The target is an SRPBCC domain-containing protein from Bacteroidota.

Target sequence: MSHSIYFNFIIKSDKFSVYKAVSEPGHLENWWPLKCSGIPRVGEQFNFNFTDKYDWYAEVTSCKQWDHIHYKMTKSDDDWNSTTFGFKLKEKDNGTCLNFFHTDWSELNNHFKHSSFCWAMLLNGLKSYLEKGEIIPFEKRS

Starting nanobody, numbered sequentially along its chain: QVQLQESGGGLVQPGGSLRLSCAASGTSLNSYNLGWYRQAPGKERELVASILPNGVTSYAESVEGRFTISRDNVKNTLYLQMNSLKPEDTAMYYCRDFLNDSWGQGTQVTVSS

Folding the sequences together gives this model.
Amino acid sequence: MSHSIYFNFIIKSDKFSVYKAVSEPGHLENWWPLKCSGIPRVGEQFNFNFTDKYDWYAEVTSCKQWDHIHYKMTKSDDDWNSTTFGFKLKEKDNGTCLNFFHTDWSELNNHFKHSSFCWAMLLNGLKSYLEKGEIIPFEKRS
Amino acid sequence: QVQLQESGGGLVQPGGSLRLSCAASGTSLNSYNLGWYRQAPGKERELVASILPNGVTSYAESVEGRFTISRDNVKNTLYLQMNSLKPEDTAMYYCRDFLNDSWGQGTQVTVSS
């Protein structure tokens, strides 16, 4: 049985900026990892670095510019490995709707529940970054 | 209340240039996500260019390399510099403030020989 985390919300920003913020390393570094590298193209590897202790990797399994990007974890915590997270965008009259998922969890364990809370905090930081230009310092993100 | 007023549209020959302006009142533009949209007859309105509060810009593929969005925080004005204009760029152009969900009234750009 697999489990998923879902969030759906509006960002008062254009779809180009939202897509770049979830797909380009320089933008990702403003709301999530401390350092990031990768190219948003199917089959490419991303590195998400959080400190010397947390150096994570994912493969882009699906993407279409301005529409969506999916990341499958290849090296991370044991229970994050082989999970997929991603973003689907839809342009709306009042901004860009962001559909977030993190699926393929094998258990509803404590780390799943903690990750759900952390994602909510991080996604709120993404919203603030895009709407207001606010960059939450790495140590305060989650 | 933010109010947006576009200007600088007009008739131009293919290969020509125009500079659109969007003057804002009621707030400072440097704190907002801003964009230019266009709508050609019979088509849906489309995003052309955007600029984030931190100055990062993005462009539609059809205009990248030809159009430049910029912001003058002293004059509180958003610009769209349009170079190498093509007949396909003919449209009503609108500026937009995403945070306040505000639009200008539009300025017509017509590219015709």

All structures and binding effects here come from computation, not experiment.

What happens with isoleucine in place of Leu52 and threonine in place of Asn54? In the nanobody's CDR2 loop, Leu52 rests on target Ser17 and Leu130, while Asn54 grazes target Tyr129.

Result: The pair is computed to be favorable and becomes the current lead. Ile52 makes only light contacts, but Thr54 settles against target Tyr129 and Gly133. That packing may help, though neither mutation is tested alone.

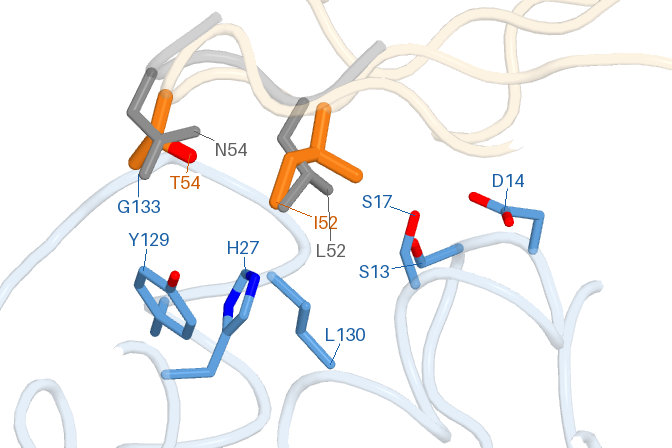
Ile52 and Thr54 near target Ser17, Tyr129, Leu130 and Gly133, with old side chains gray, new ones orange and target residues blue. Each close-up shows one of several predicted models, with close polar atoms joined by dashes; some don't hold up in repeat predictions, and the text doesn't count them.

What about glycine in place of Ser58? This CDR2 serine lies against target Phe16 and hydrogen-bonds to Lys20.

Result: The mutant is far less likely to bind, by the model, and is dropped. Glycine hardly reaches either residue, and packing on target Tyr129 and Lys12 also goes. In this background, the serine may help steady the interface.

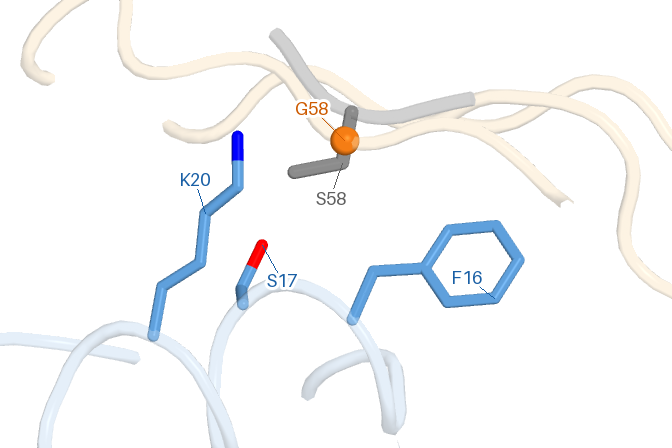
Glycine in place of Ser58, beside target Phe16 and Lys20.

How do leucine in place of Thr54 and glutamate in place of Arg96 fare? Thr54 touches target Tyr129 and Gly133, and Arg96, in CDR3, hydrogen-bonds to the backbone of target Asp93.

Result: They are computed to be unfavorable, so the current lead stays. Leu54 adds contact with target Ile135, but Glu96 loses the backbone bond and probably puts unwelcome negative charge near the aspartate.

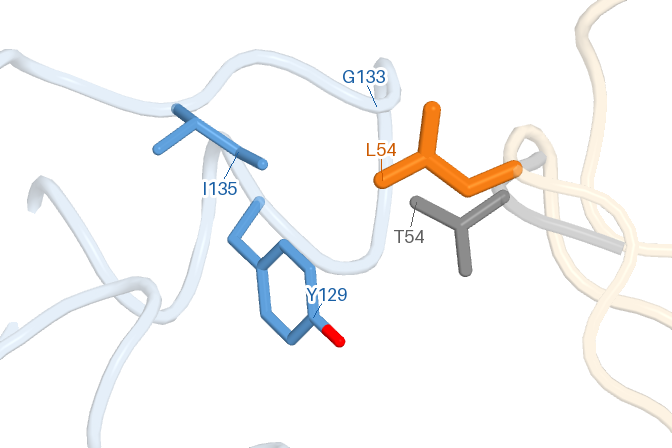
Leucine in place of Thr54, with target Tyr129, Gly133 and Ile135.

What follows from threonine in place of Asn33 and methionine in place of Phe98? Asn33, in CDR1, hydrogen-bonds to target Ser13 and the Leu130 backbone. Phe98, in CDR3, covers target Lys12, Ser13 and Asp14.

Result: By the model, binding is much less likely, and neither mutation is kept. Thr33 preserves the asparagine's contacts, but Met98 leaves target Lys12, and the binder's framework Tyr37 loses its hydrogen bond to target Glu91. The missing ring is a plausible but unproven cause.

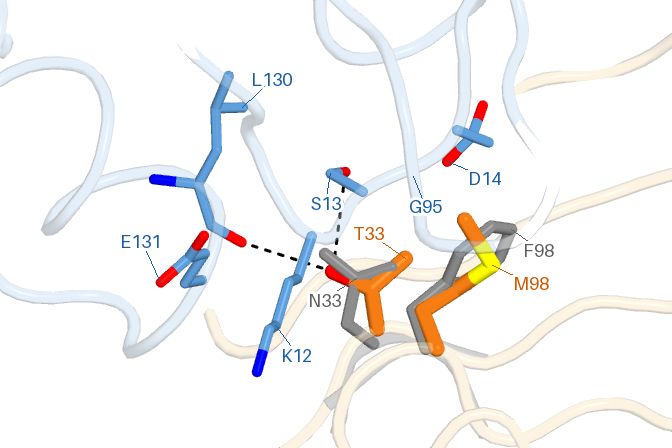
The mutations to Thr33 and Met98, near target Lys12, Ser13, Asp14 and Leu130.

What if CDR2 has isoleucine in place of Pro53 and threonine in place of Ser58? Pro53 meets target Lys132 and Gly133, while Ser58 meets target Phe16 and Lys20.

Result: This mutant is computed to be unfavorable and is set aside. Thr58 keeps the hydrogen bond and reaches target Trp66, but Ile53 finds no stable partner. Packing on target Ser13, Tyr129 and Lys12 also thins, perhaps outweighing the gain.

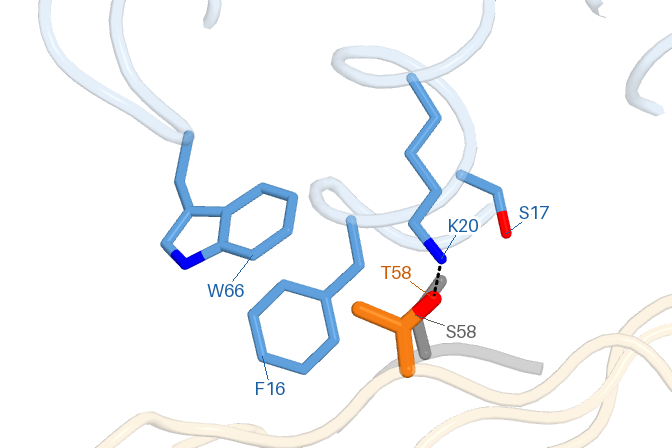
Threonine in place of Ser58, among target Phe16, Lys20 and Trp66.

How does CDR2 respond to histidine in place of Ser50 and aspartate in place of Ile52? Ser50 hydrogen-bonds to target Asp14, and Ile52 skims a target patch that includes Asp14 and Leu130.

Result: The pair is computed to be strongly unfavorable and is discarded. No reliable bound arrangement emerges, so crowding by histidine and repulsion between the aspartates are only guesses.

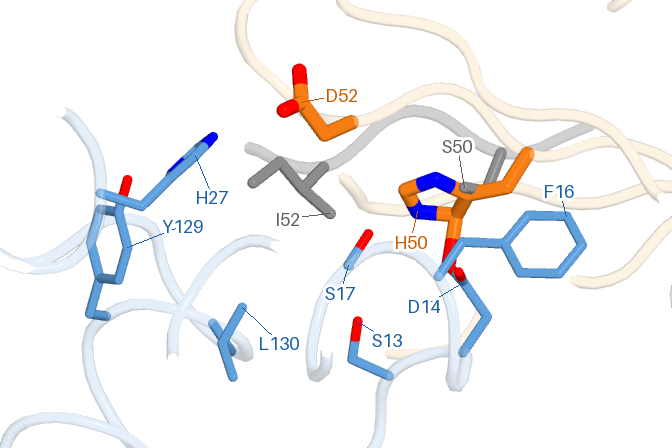
The mutations to His50 and Asp52, with target Asp14, Ser17 and Leu130.

What comes of threonine in place of Ser58 with valine in place of Leu99? Ser58 contacts target Phe16 and Lys20, while Leu99, in CDR3, just brushes target Lys12.

Result: The mutant is far less likely to bind, by the model, and the current lead stands. Thr58 still bonds to target Lys20, Val99's backbone bonds to target Lys12, and Ile52 closes on target Leu130. However, binder positions 58 and 60 stop packing against target Phe16, as does Ser50 against target Asp14, and these losses may matter more.

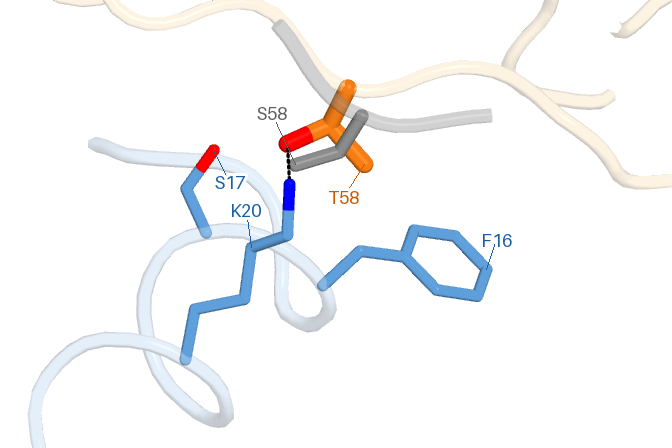
Threonine in place of Ser58, near target Phe16, Ser17 and Lys20.

What does phenylalanine in place of Ile52 do? The isoleucine sits loosely among target residues including Ser17, His27, Tyr129 and Leu130.

Result: It is computed to be unfavorable, and isoleucine stays. The ring presses against all four, but binder Pro53, Thr54 and Phe98 each lose a packing partner. Its bulk may nudge them out of position.

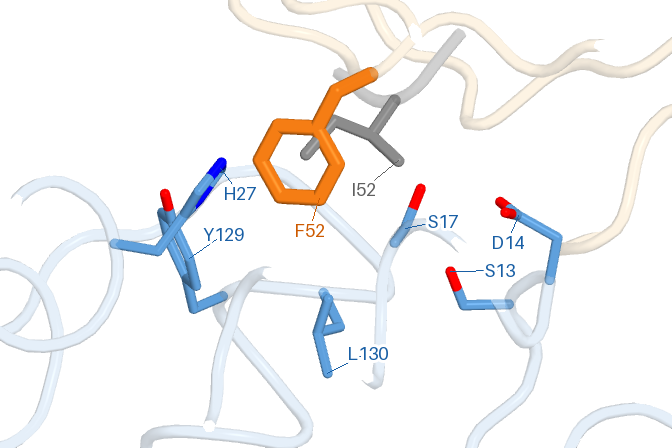
Phenylalanine in place of Ile52, amid target Ser17, His27, Tyr129 and Leu130.

And leucine in place of Phe98? The aromatic ring spans target Lys12, Ser13 and Asp14.

Result: This single mutation is computed to be highly unfavorable and is not kept. Like methionine, leucine misses target Lys12, and the bond from binder Tyr37 to target Glu91 disappears. A broad, flat ring seems to seat this region in a way that hydrophobicity alone cannot.

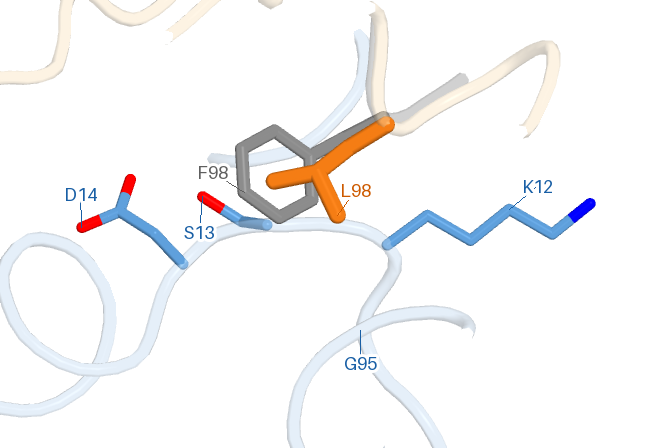
Leucine in place of Phe98, beside target Lys12, Ser13 and Asp14.

What is the effect of histidine in place of Leu99? The leucine makes only glancing contact with target Lys12.

Result: The mutant is more likely to bind, by the model, and becomes the current lead. His99 touches the lysine just as lightly, so the contacts do not explain the gain.

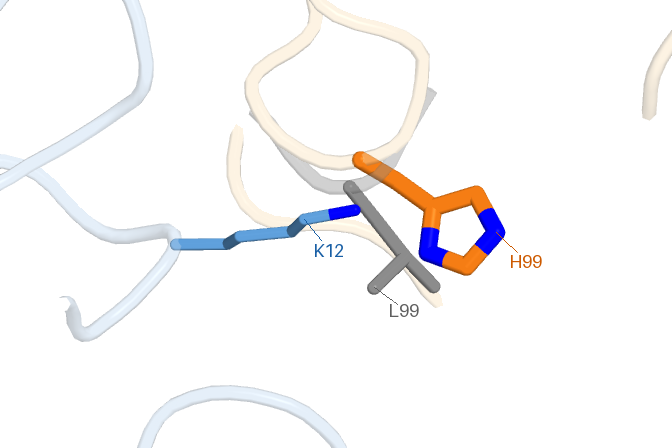
Histidine in place of Leu99, next to target Lys12.

How about tyrosine in place of Ser50 and histidine in place of Asp101? Ser50 bonds to target Asp14, while Asp101, in CDR3, is just within reach of target Asp93 and Asn94.

Result: The model makes binding far less likely, and both are dropped. It cannot place this nanobody with confidence. As with histidine at position 50, a ring may be too large there, though a second mutation clouds both cases.

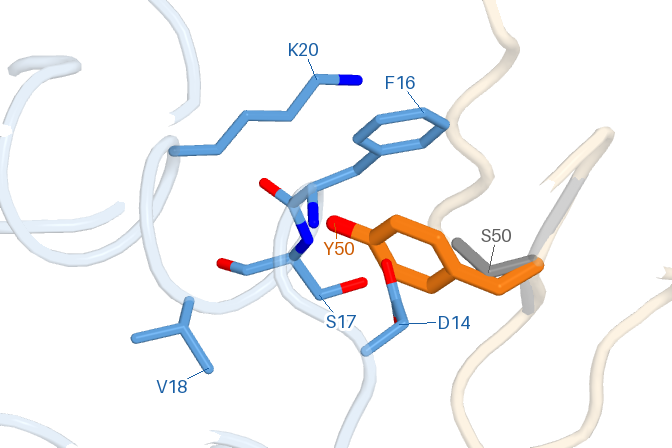
Tyrosine in place of Ser50, overlaid on the current lead's pose near target Asp14, Phe16 and Ser17.

What about threonine in place of Ser50 and arginine in place of Tyr59? Ser50 sits against target Asp14, and Tyr59, also in CDR2, grazes target Phe16 and Trp66.

Result: The combination is computed to be very unfavorable, leaving the current lead unchanged. Thr50 retains the serine's bond and packing, and Arg59 still brushes target Phe16. Such small contact changes leave the large drop unexplained.

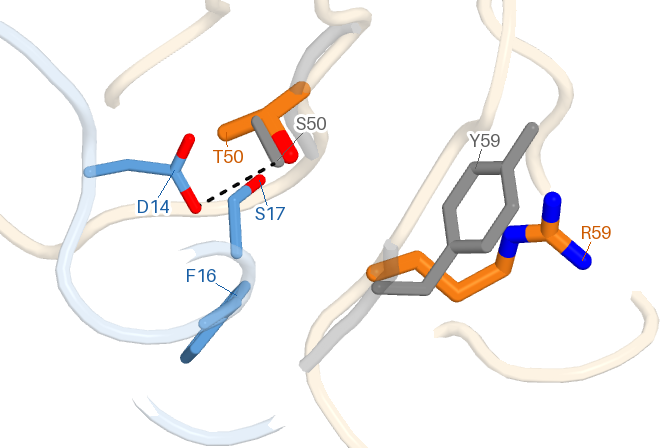
The mutations to Thr50 and Arg59, with target Asp14 and Phe16.

What happens with valine in place of Pro53 and glycine in place of Ser58? Pro53 now rests on target Glu131 and Lys132, and Ser58 on target Phe16 and Lys20, with a hydrogen bond to the latter.

Result: The pair is computed to be favorable and joins the current lead. Val53 keeps target Lys132, while Gly58 makes little contact. Binder Asn33 and His99 gain hydrogen bonds to the target backbone at Lys12 and Glu131, respectively, and Ile52 settles on target Ser17, although some packing on target Gly133 and Phe16 goes. Since glycine alone fares so poorly earlier, its effect probably depends on Val53, His99 or both.

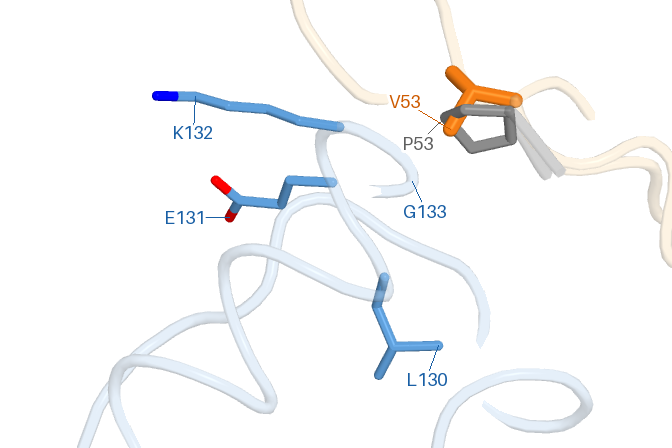
Valine in place of Pro53, near target Glu131, Lys132 and Gly133.

How do arginine in place of Val56 and leucine in place of Phe98 fare? Val56, in CDR2, leans on target His27, and Phe98 covers target Lys12 through Asp14.

Result: By the model, this mutant is much less likely to bind, and it is discarded. Arg56 adds a hydrogen bond to target His27, but Leu98 holds only target Ser13. Other binder residues lose contacts with target Ser13, Glu91 and Asn94, consistent with a need for the ring.

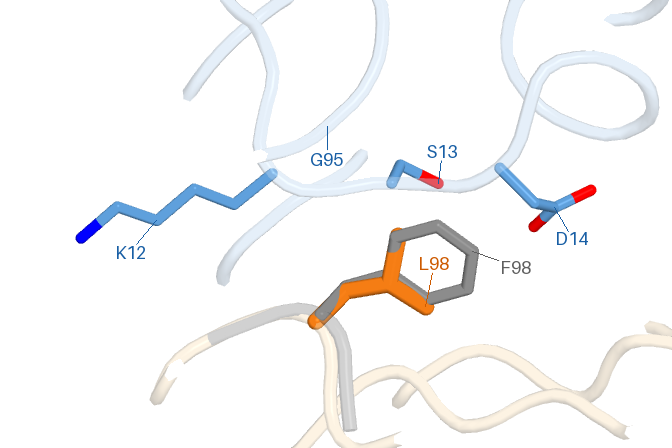
Leucine in place of Phe98, with target Lys12, Ser13, Asp14 and Gly95.

What if alanine in place of Ser50 accompanies leucine in place of Phe98? Both old residues touch target Asp14, and Phe98 also meets target Lys12 and Ser13.

Result: The pair is computed to be unfavorable and is not adopted. Ala50 touches target Asp14 but has no hydroxyl to bond with, Leu98 reaches only target Ser13, and hydrogen bonds to target Ser13 and Glu91 vanish. The drop is milder than in the other Leu98 mutants, so the serine's hydroxyl may not be essential.

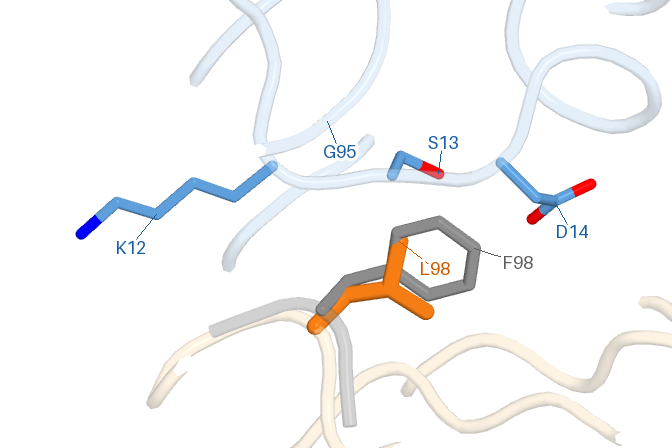
Leucine in place of Phe98, alongside target Lys12, Ser13 and Asp14.

What do isoleucine in place of Thr57 and asparagine in place of Asp101 bring? Thr57, in CDR2, bonds through its backbone to target Lys20. Asp101 now forms a salt bridge with target Lys12 and touches target Asn94.

Result: The mutant is about as likely to bind, by the model, so the current lead remains. Ile57 keeps the backbone bond, which needs no particular side chain. Asn101 bonds to the backbone of target Asp93 and binder Thr54 regains target Tyr129, possibly offsetting the lost salt bridge.

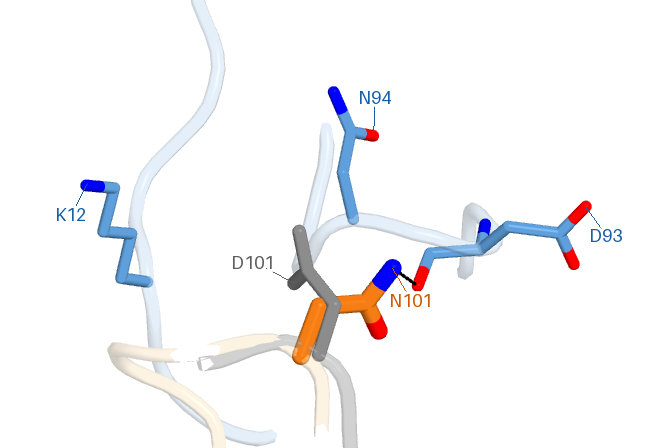
Asparagine in place of Asp101, near target Lys12, Asp93 and Asn94.

The best design overall carries Ile52, Val53, Thr54, Gly58 and His99. By the model, it is far more likely to bind than the starting nanobody, and its interface is predicted with confidence.

Final sequence: QVQLQESGGGLVQPGGSLRLSCAASGTSLNSYNLGWYRQAPGKERELVASIIVTGVTGYAESVEGRFTISRDNVKNTLYLQMNSLKPEDTAMYYCRDFHNDSWGQGTQVTVSS

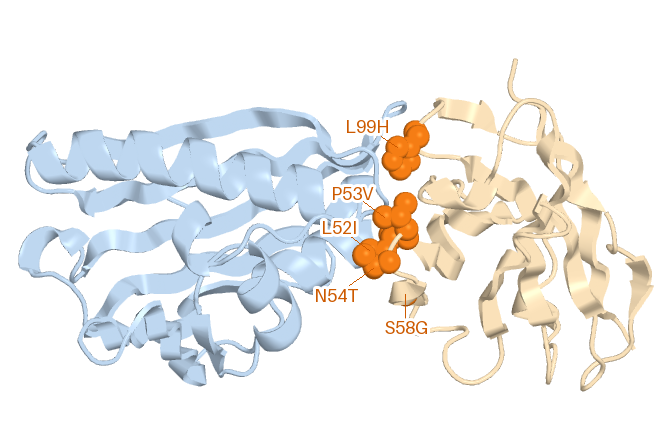
The final complex, with the target pale blue, the binder pale orange and the mutated side chains as orange spheres.

The predictions favor a binder with phenylalanine at 98, spread over target Lys12 to Asp14, and a small residue at 50, preferably serine, against target Asp14. Around these, binder Asn33, Tyr37 and Arg96 hydrogen-bond to target Ser13, Glu91 and the Asp93 backbone, respectively. Framework Leu47 covers target Asp14 and Phe16, and the binder backbone at 57 holds target Lys20.

They also favor compact, branched side chains at binder positions 52 to 54 and histidine at 99, with glycine at 58 favored only alongside Val53 and His99. Positions 57 and 101 appear to allow some variation. The predictions argue against leucine at 98 and phenylalanine at 52. Less certainly, because the mutations come in pairs, they also argue against methionine at 98, anything larger than serine at 50, threonine at 58, and acidic residues at 52 or 96.